User: The target is an ASCH domain-containing protein from Terriglobales: MGLYNFQKRFVPDILAGRKRHTIRAERAHPDVPGNTLHLYTGLRQKGAKLLMRVCCTKVENIRISLNGVITVDDIALSNDECEQLARRDGFLGRRSFMAFWKGRLPFEGHIIHWKFEGKQ

The starting minibinder is: HAVRLSPADEAELAELTRRLEAYDRRLKASPEPSAADDAEFPSLVQAILALYSRLGFPIDLDDEVGGQVNLFEMLSDIAEGAERARRQ

Structure prediction before any mutation:
């Protein structure tokens, strides 16, 4: 039963259904399609809030190299694909996305996708 | 990480495991959360995190790229740590 903690800046996009995936480091027992994901904010603080429960739909492997090349399931993304990934992940575009990753490279992990229910 | 559990810690681990298993069964039987589930689950999460941290297990909740936990994995880590302490 996986809990995913989000920075507050992503919460509006999550609640609106504009952000439907997250990039996370490898773990021993990864979620798989069909698992319920629990999306949280503030987990390390007393004000922890469960945002929603969502169904995992897809899990992809992602690598981001020191020079910023993004590879998803062993296929390098084009510049346009990187731009789209960044916007889906809740960033303004590729530039702000790569600024977030600066100092965290090289990275290897997963893109975990979920279905937005549209329910309030 | 080996950890000796007091009888109170063992009872707490057993109770939190029971609560989490019951919640998981409810989710699998009905994906729509009840009002009771919404009231209970956050307190269950906090209790598991508190026990895990108090027993000296690291929690990486920095939300850079590794801000995630698996609750069953955390309870299993505690049980395994207790088994290791009994073997020492």
């Amino acid at each position: 039963m996986g809990l995913y903690n989000f920075q507050k800046r992503f919460v509006p996009d999550i609640l609106a259904g504009r952000k439907r995936h997250t990039i996370r480091a490898e773990r021993a027992h990864p979620d798989v399609p069909g698992n319920t994901l629990h999306l949280y904010t503030g987990l390390r603080q007393k004000g922890a809030k469960l945002l929603m429960r969502v169904c995992c739909t897809k899990v992809e492997n992602i690598r981001i190299s020191l020079n910023g090349v993004i590879t998803v399931d062993d296929i390098a993304l084009s510049n346009d694909e990187c731009e789209q990934l960044a916007r889906r992940d809740g960033f303004l575009g590729r530039r702000s996305f790569m600024a977030f990753w600066k100092g965290r490279l090289p990275f290897e992990g997963h893109i975990i996708h979920w279905k937005f229910e549209g329910k309030q | 990480h080996a950890v000796r559990l007091s009888p109170a810690d063992e009872a707490e681990l057993a109770e939190l495991t029971r609560r989490l298993e019951a919640y998981d069964r409810r989710l699998k039987a009905s994906p729509e959360p009840s009002a009771a589930d919404d009231a209970e689950f956050p307190s269950l999460v906090q209790a598991i995190l508190a026990l895990y941290s108090r027993l000296g297990f690291p929690i990486d909740l920095d939300d850079e790229v590794g801000g995630q936990v698996n609750l069953f994995e955390m309870l299993s880590d505690i049980a395994e740590g207790a088994e290791r302490a009994r073997r020492q």

Reply: All structures and changes in binding here are predictions, not measurements.

User: Does changing the binder's glutamate 64 to methionine, valine 65 to isoleucine and leucine 71 to aspartate improve recognition of the target?

Reply: No, predicted recognition worsens greatly. In the binder's loop, Met64 finds target phenylalanines and Ile65 still meets target Trp101. In helix 3, however, Asp71 puts a charge against the target's hydrophobic Leu3, a plausible cost.

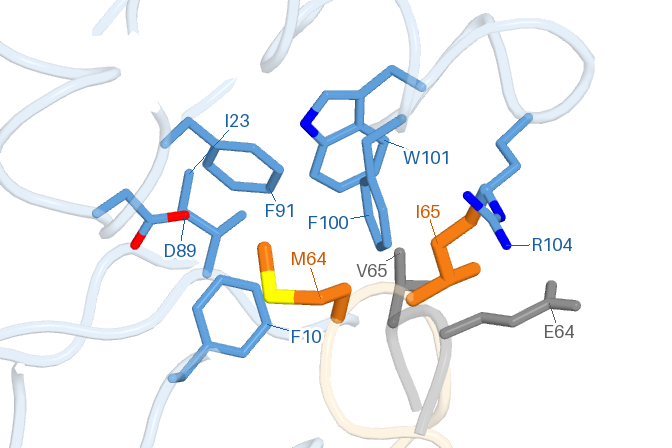
Valine 65 to isoleucine and glutamate 64 to methionine, with old side chains gray, new ones orange and target residues, including Phe100 and Trp101, blue. The close-ups each come from a single predicted structure, whose polar contacts are dashed; the text follows the consensus of the predictions, so the two can differ.

User: What's the likely effect of aspartate 24 to isoleucine, leucine 27 to isoleucine and phenylalanine 41 to methionine?

Reply: Likely a large loss in binding. Position 27 in helix 1 leaves target Thr36, and position 41 in helix 2 leaves target His38. Both remain hydrophobic, so shape may matter.

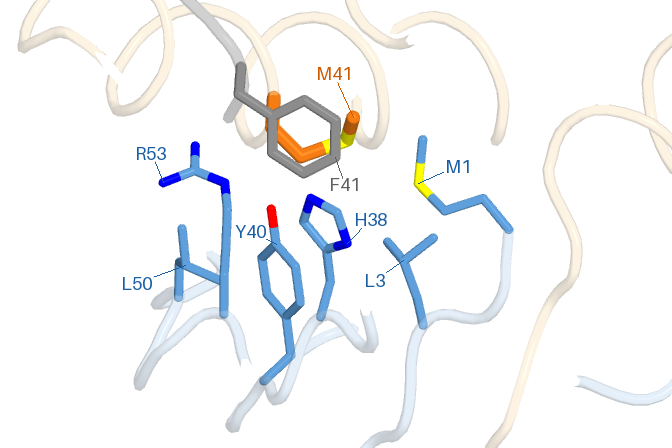
Phenylalanine 41 to methionine, near target Met1, His38 and Tyr40.

User: Does combining proline 33 to alanine, glycine 67 to aspartate and leucine 71 to valine improve binding, or is it a liability?

Reply: It's a predicted liability. Ala33 and Val71 keep their target partners. Loop residue Asp67 gains a salt bridge to target Arg44, but binder Asp62 loses its own, so the pairing merely moves.

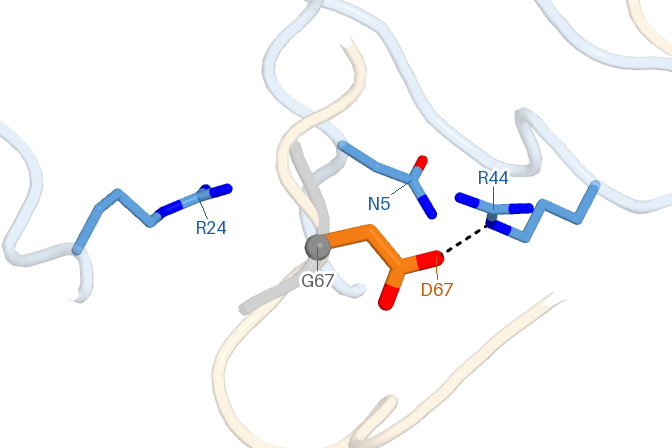
Glycine 67 to aspartate, near target Asn5, Arg24 and Arg44.

User: With aspartate 24 to glutamate, phenylalanine 41 to tyrosine and leucine 71 to methionine, does the binder become less sticky?

Reply: No, it's predicted to be about equally sticky, so the starting design remains the incumbent. Glu24 still meets target Met1, and Tyr41 keeps a ring against target His38 and Tyr40. Met71 loses a backbone hydrogen bond to target Met1, perhaps offset by new packing elsewhere.

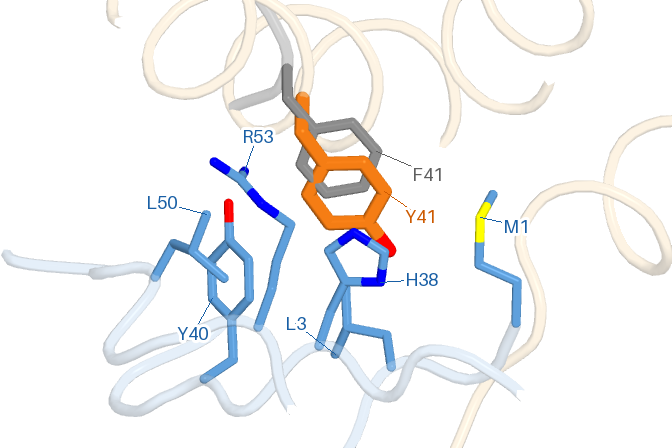
Phenylalanine 41 to tyrosine, near target Leu3, His38 and Tyr40.

User: What is the net effect of leucine 27 to asparagine, glutamine 46 to methionine and glycine 67 to lysine?

Reply: A large net loss in predicted binding. Met46 in helix 2 reaches target Ala48, but Asn27 only grazes target Thr36. Lys67 loses glycine's backbone hydrogen bonds to target Asn5 and Arg24, suggesting that a side chain fits poorly here.

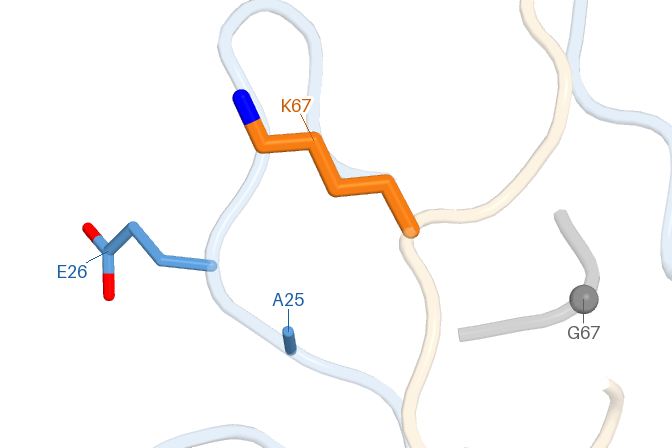
Glycine 67 to lysine near target Ala25 and Glu26, with the old binder overlaid on the new pose.

User: Predict how aspartate 37 to asparagine, leucine 49 to serine and leucine 61 to phenylalanine affect complex formation.

Reply: It is predicted to be strongly disfavoured, with no reliable placement of the binder. The incumbent's loop residue Leu61 rests against target Leu43 and Arg44, while positions 37 and 49 in helix 2 hardly reach the target. The cause is unresolved.

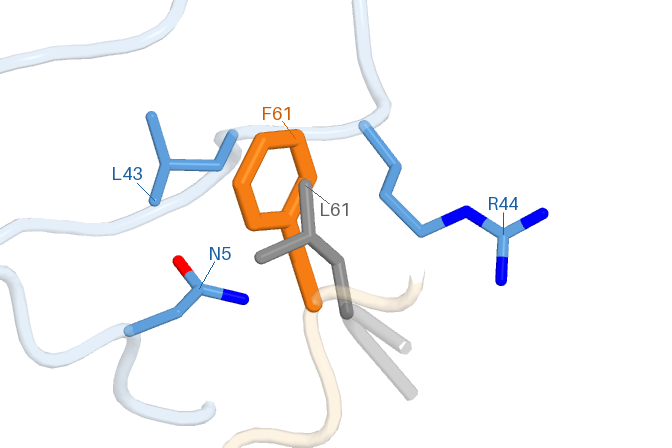
Leucine 61 to phenylalanine, with target Asn5, Leu43 and Arg44.

User: Do proline 33 to tryptophan, phenylalanine 41 to tyrosine and valine 65 to tryptophan improve recognition?

Reply: No, modelled recognition worsens sharply. Loop position 33 still meets target Arg53, and Tyr41 keeps phenylalanine's partners. Trp65 loses target Trp101, and nearby binder residues lose polar contacts, possibly because its bulk displaces the loop.

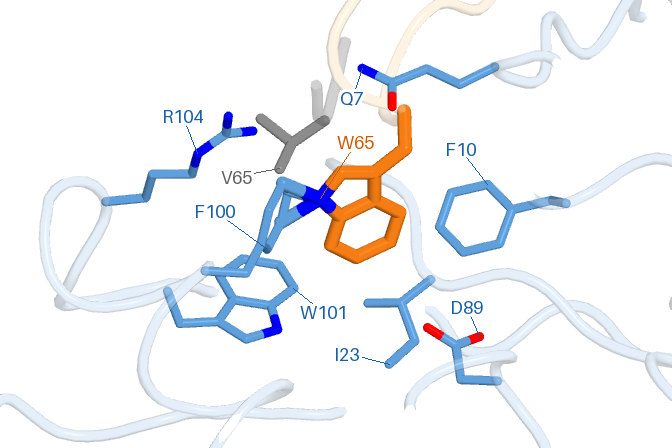
Valine 65 to tryptophan near target Phe100 and Trp101, with the old binder overlaid on the new pose.

User: What's the likely effect of proline 42 to threonine, glutamate 64 to proline and glutamine 68 to histidine?

Reply: Likely a gain in binding, and this variant becomes the incumbent. Thr42 in helix 2 hydrogen-bonds to target Tyr40, which proline only brushed. Pro64 settles against target Phe100 and Arg104 and makes a backbone hydrogen bond to Arg24, perhaps by steadying the loop. His68, in the binder's strand, keeps glutamine's partners. No substitution can take sole credit.

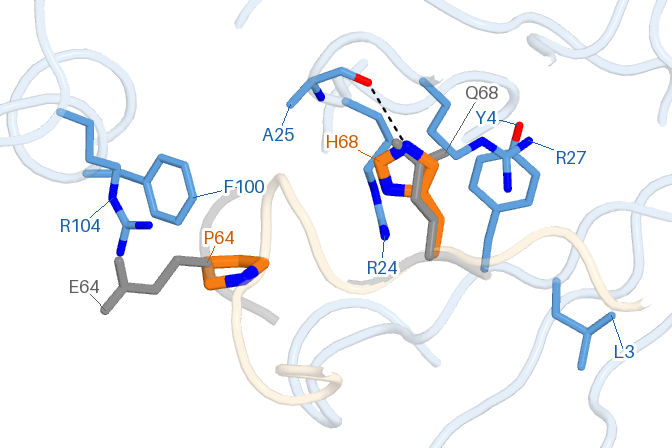
Glutamine 68 to histidine and glutamate 64 to proline, near target Tyr4, Arg24 and Phe100.

User: Do tyrosine 23 to glutamate, leucine 61 to serine and phenylalanine 72 to tyrosine improve binding, or are they a liability?

Reply: Together they're a major predicted liability. Glu23 in helix 1 gives up tyrosine's contacts with target Met1, His38 and Arg53. Ser61 loses target Asn5 and Leu43, and Tyr72 in helix 3 scarcely reaches target Met1.

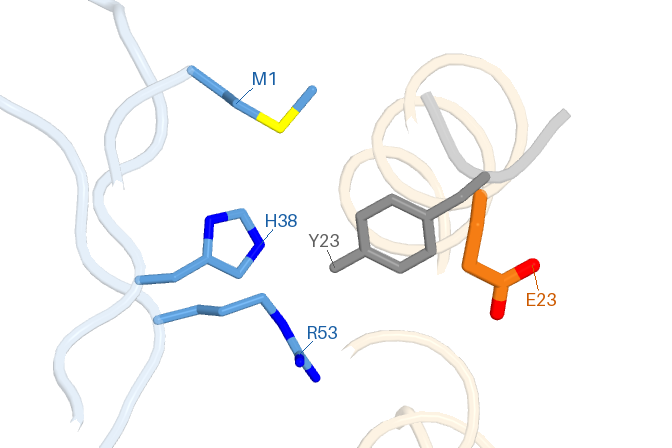
Tyrosine 23 to glutamate, with target Met1, His38 and Arg53.

User: With tyrosine 23 to asparagine, alanine 50 to glutamine and valine 65 to glutamine, does the binder become less sticky?

Reply: Yes, it's predicted to be far less sticky. Asn23 disengages, and position 50 in helix 2 has no stable contact either way. Gln65 gains hydrogen bonds but loses target Trp101 and Phe107, which probably prefer a nonpolar neighbour.

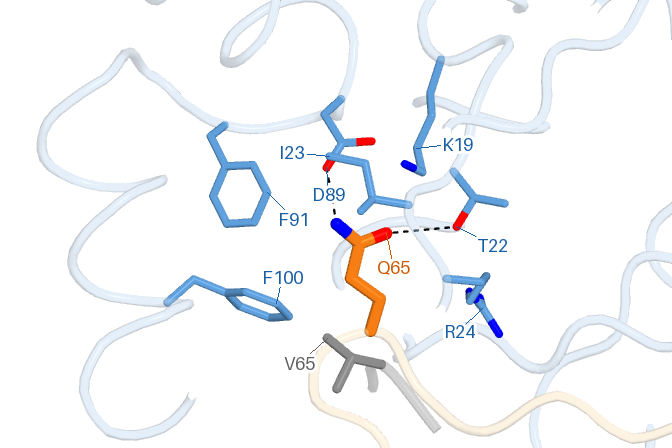
Valine 65 to glutamine near target Thr22, Asp89 and Phe100, with the old binder overlaid on the new pose.

User: What is the net effect of tyrosine 23 to leucine, threonine 42 to valine and proline 64 to glutamate?

Reply: A large net loss in computed binding. Leu23 has no lasting contact, and Val42 lacks the hydroxyl to bond with target Tyr40. Glu64 adds a salt bridge to target Arg24, apparently without compensating.

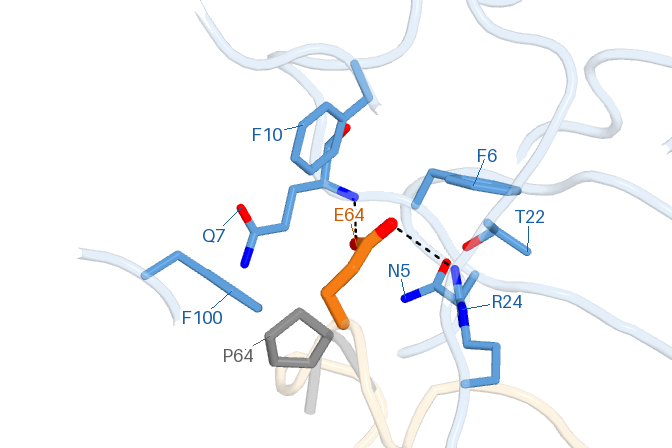
Proline 64 to glutamate, near target Gln7, Arg24 and Phe100.

User: Predict how tyrosine 23 to alanine, aspartate 24 to glutamate and aspartate 63 to proline affect complex formation.

Reply: It is predicted to be essentially unaffected, and the incumbent stays. Ala23 loses the hydrogen bonds to target His38 and Arg53, while Glu24 keeps target Met1. Loop position 63 trades a salt bridge with target Arg104 for packing against Arg24. Binder Tyr23 is thus dispensable here, possibly because the loop compensates.

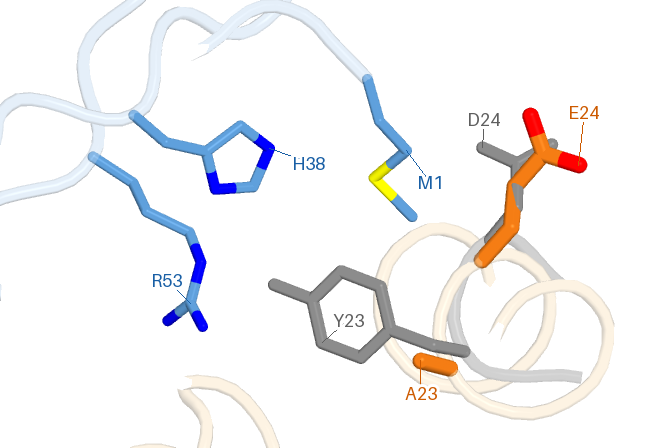
Tyrosine 23 to alanine and aspartate 24 to glutamate, with target Met1, His38 and Arg53.

User: Do phenylalanine 41 to methionine, glutamine 46 to histidine and valine 69 to methionine improve recognition?

Reply: No, predicted recognition is much poorer. His46 loses a hydrogen bond to target Gln45, and binder Leu61 and His68 also lose hydrogen bonds. Yet Met41 keeps its partners and strand residue Met69 still pairs with target Leu3, so contacts explain the drop only partly.

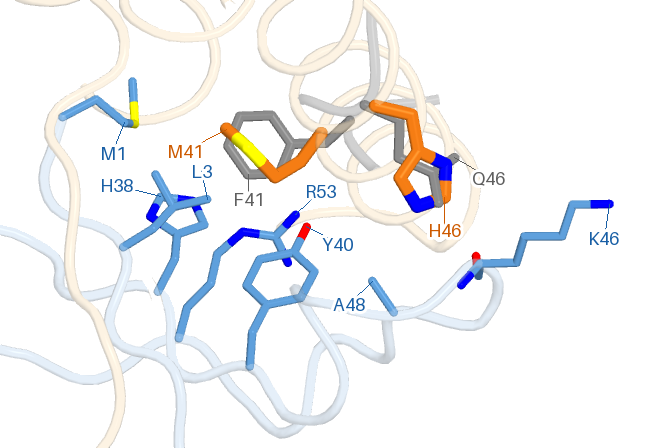
Phenylalanine 41 to methionine and glutamine 46 to histidine, near target His38, Tyr40 and Ala48.

User: What's the likely effect of aspartate 37 to glutamine, serine 53 to glutamate and asparagine 70 to aspartate?

Reply: Likely a gain in binding, and all three substitutions enter the incumbent. Position 53 in helix 2, previously unengaged, takes over binder Asp62's salt bridge to target Arg44. In the strand, Asp70 turns a glancing contact into packing and a hydrogen bond with the backbone of target Met1. Either acid may help, while Gln37 makes no stable contact.

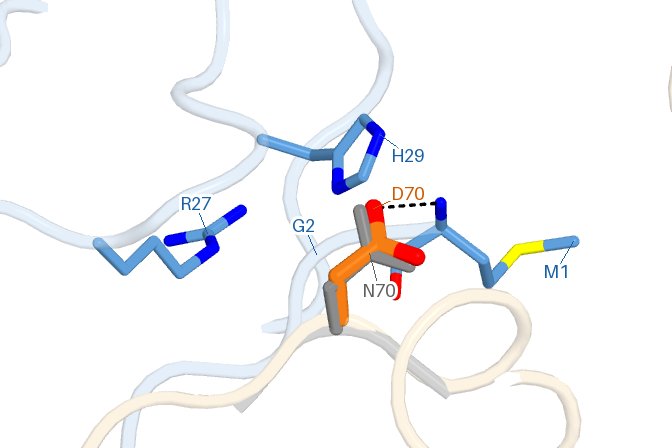
Asparagine 70 to aspartate, near target Met1, Arg27 and His29.

User: Do phenylalanine 41 to lysine, glutamine 46 to threonine and glutamate 73 to methionine improve binding, or are they a liability?

Reply: They're a severe predicted liability, leaving no trustworthy bound arrangement. Lys41 would bring charge where a ring covered target Met1, His38 and Tyr40. Met73 in helix 3 would forfeit glutamate's hydrogen bond to target His29. Both explanations are tentative.

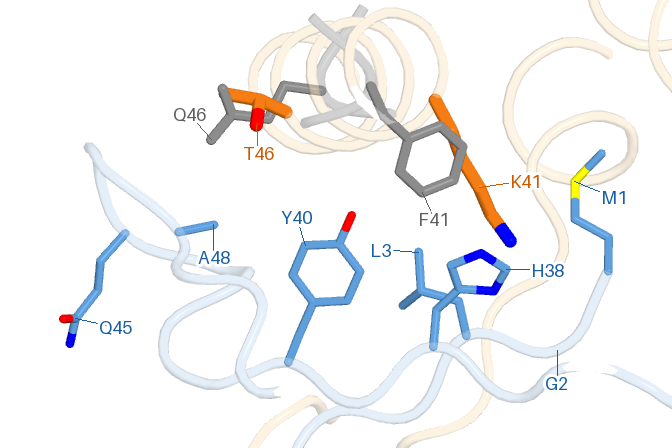
Phenylalanine 41 to lysine and glutamine 46 to threonine, with target His38, Tyr40 and Gln45.

User: With leucine 27 to aspartate, aspartate 70 to leucine and glutamate 73 to aspartate, does the binder become less sticky?

Reply: Yes, it's expected to be much less sticky. Asp27 leaves target Thr36, and nonpolar Leu70 cannot keep aspartate's hydrogen bond to target Met1. The shorter Asp73 bonds to the side chain of target His29 instead of its backbone.

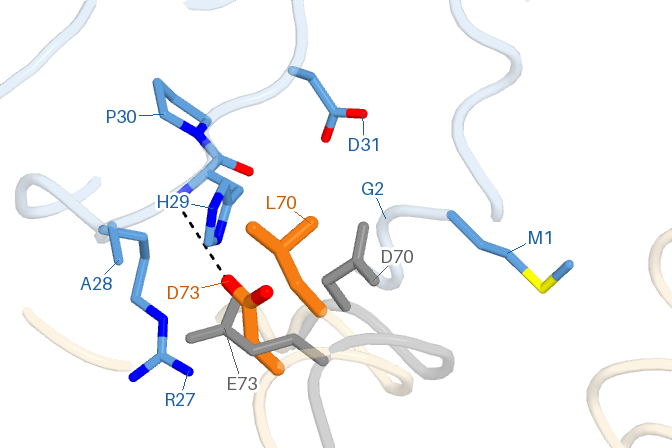
Aspartate 70 to leucine and glutamate 73 to aspartate, near target Met1 and His29.

User: What is the net effect of tyrosine 23 to tryptophan, phenylalanine 41 to tyrosine and valine 69 to proline?

Reply: A large net loss in modelled binding. Pro69 loses backbone pairing with target Leu3, plausibly because proline lacks an amide hydrogen, and binder Gly67 loses its backbone bonds too. Trp23 drops tyrosine's hydrogen bonds, while Tyr41 retains its packing.

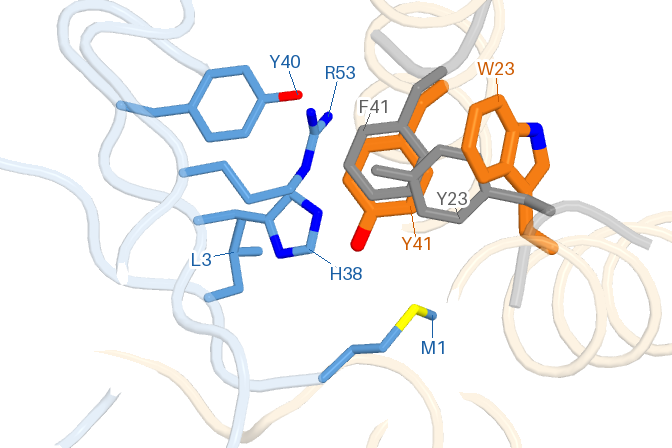
Phenylalanine 41 to tyrosine and tyrosine 23 to tryptophan, with target Met1, His38 and Tyr40.

User: Predict how valine 45 to methionine, proline 64 to tyrosine and valine 69 to leucine affect complex formation.

Reply: It is predicted to be strongly disfavoured. Met45 in helix 2 and Tyr64 touch more of the target, and Leu69 stays paired. However, hydrogen bonds to target Asn5 and Ala25 disappear, suggesting that the added bulk shifts the loop and strand.

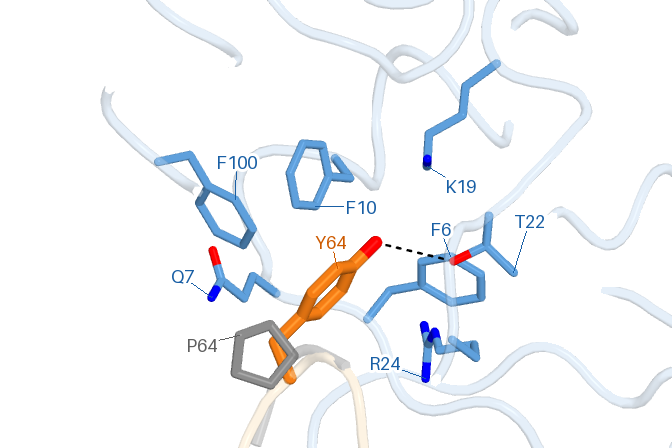
Proline 64 to tyrosine, near target Phe10, Thr22 and Phe100.

User: Do leucine 27 to methionine, valine 65 to proline and phenylalanine 72 to asparagine improve recognition?

Reply: No, predicted recognition worsens. Met27 leaves target Thr36, Pro65 exchanges target Phe100 for Arg104, and Asn72 only skims target Met1. Reduced hydrophobic packing is a possible cause.

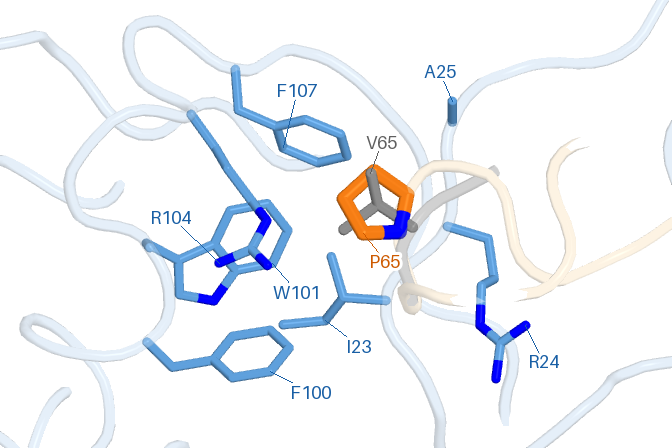
Valine 65 to proline, near target Phe100, Trp101 and Arg104.

User: Which design is best overall?

Reply: The predictions favour the incumbent carrying proline 42 to threonine, glutamate 64 to proline and glutamine 68 to histidine, plus aspartate 37 to glutamine, serine 53 to glutamate and asparagine 70 to aspartate. Its interface is confidently modelled.

Its sequence is: HAVRLSPADEAELAELTRRLEAYDRRLKASPEPSAAQDAEFTSLVQAILALYERLGFPIDLDDPVGGHVDLFEMLSDIAEGAERARRQ

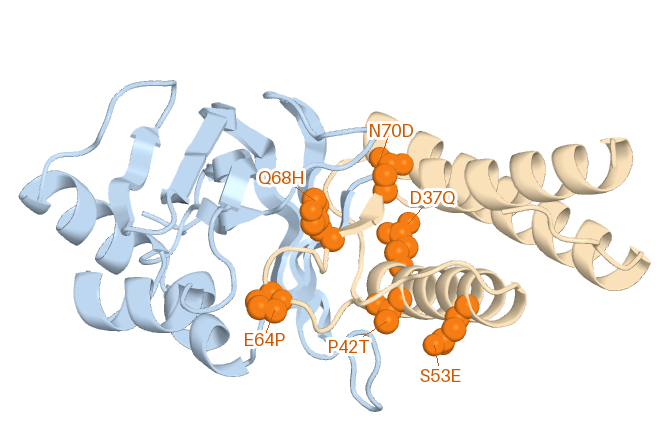
The whole final complex, with the target pale blue, the binder pale orange and side chains that differ from the start as orange spheres.

User: What does this target want from a binder?

Reply: The predictions favour backbone pairing of binder Gly67, Val69 and Leu71 with target Asn5, Leu3 and Met1. Before that stretch, they favour compact, nonpolar Pro64 and Val65 against the target's aromatic patch around Phe100.

On the binder's helices, they favour an aromatic ring at 41 against target Met1, His38 and Tyr40, leucine at 27 against target Thr36, and hydrophobic side chains at 71 and 72 around target Met1. Binder Tyr23 bonds to target His38 and Arg53, although one variant tolerates alanine there.

The favoured polar contacts are a hydroxyl at 42 for target Tyr40, histidine at 68 for target Ala25 and Arg27, and acids at 53, 70 and 73 for target Arg44, Met1 and His29, respectively.

The predictions disfavour variants with charge at 41, 67 or 71, proline at 69, or large rings at 64 or 65, even when new contacts appear. Because the substitutions come in groups, each single-position preference remains an inference.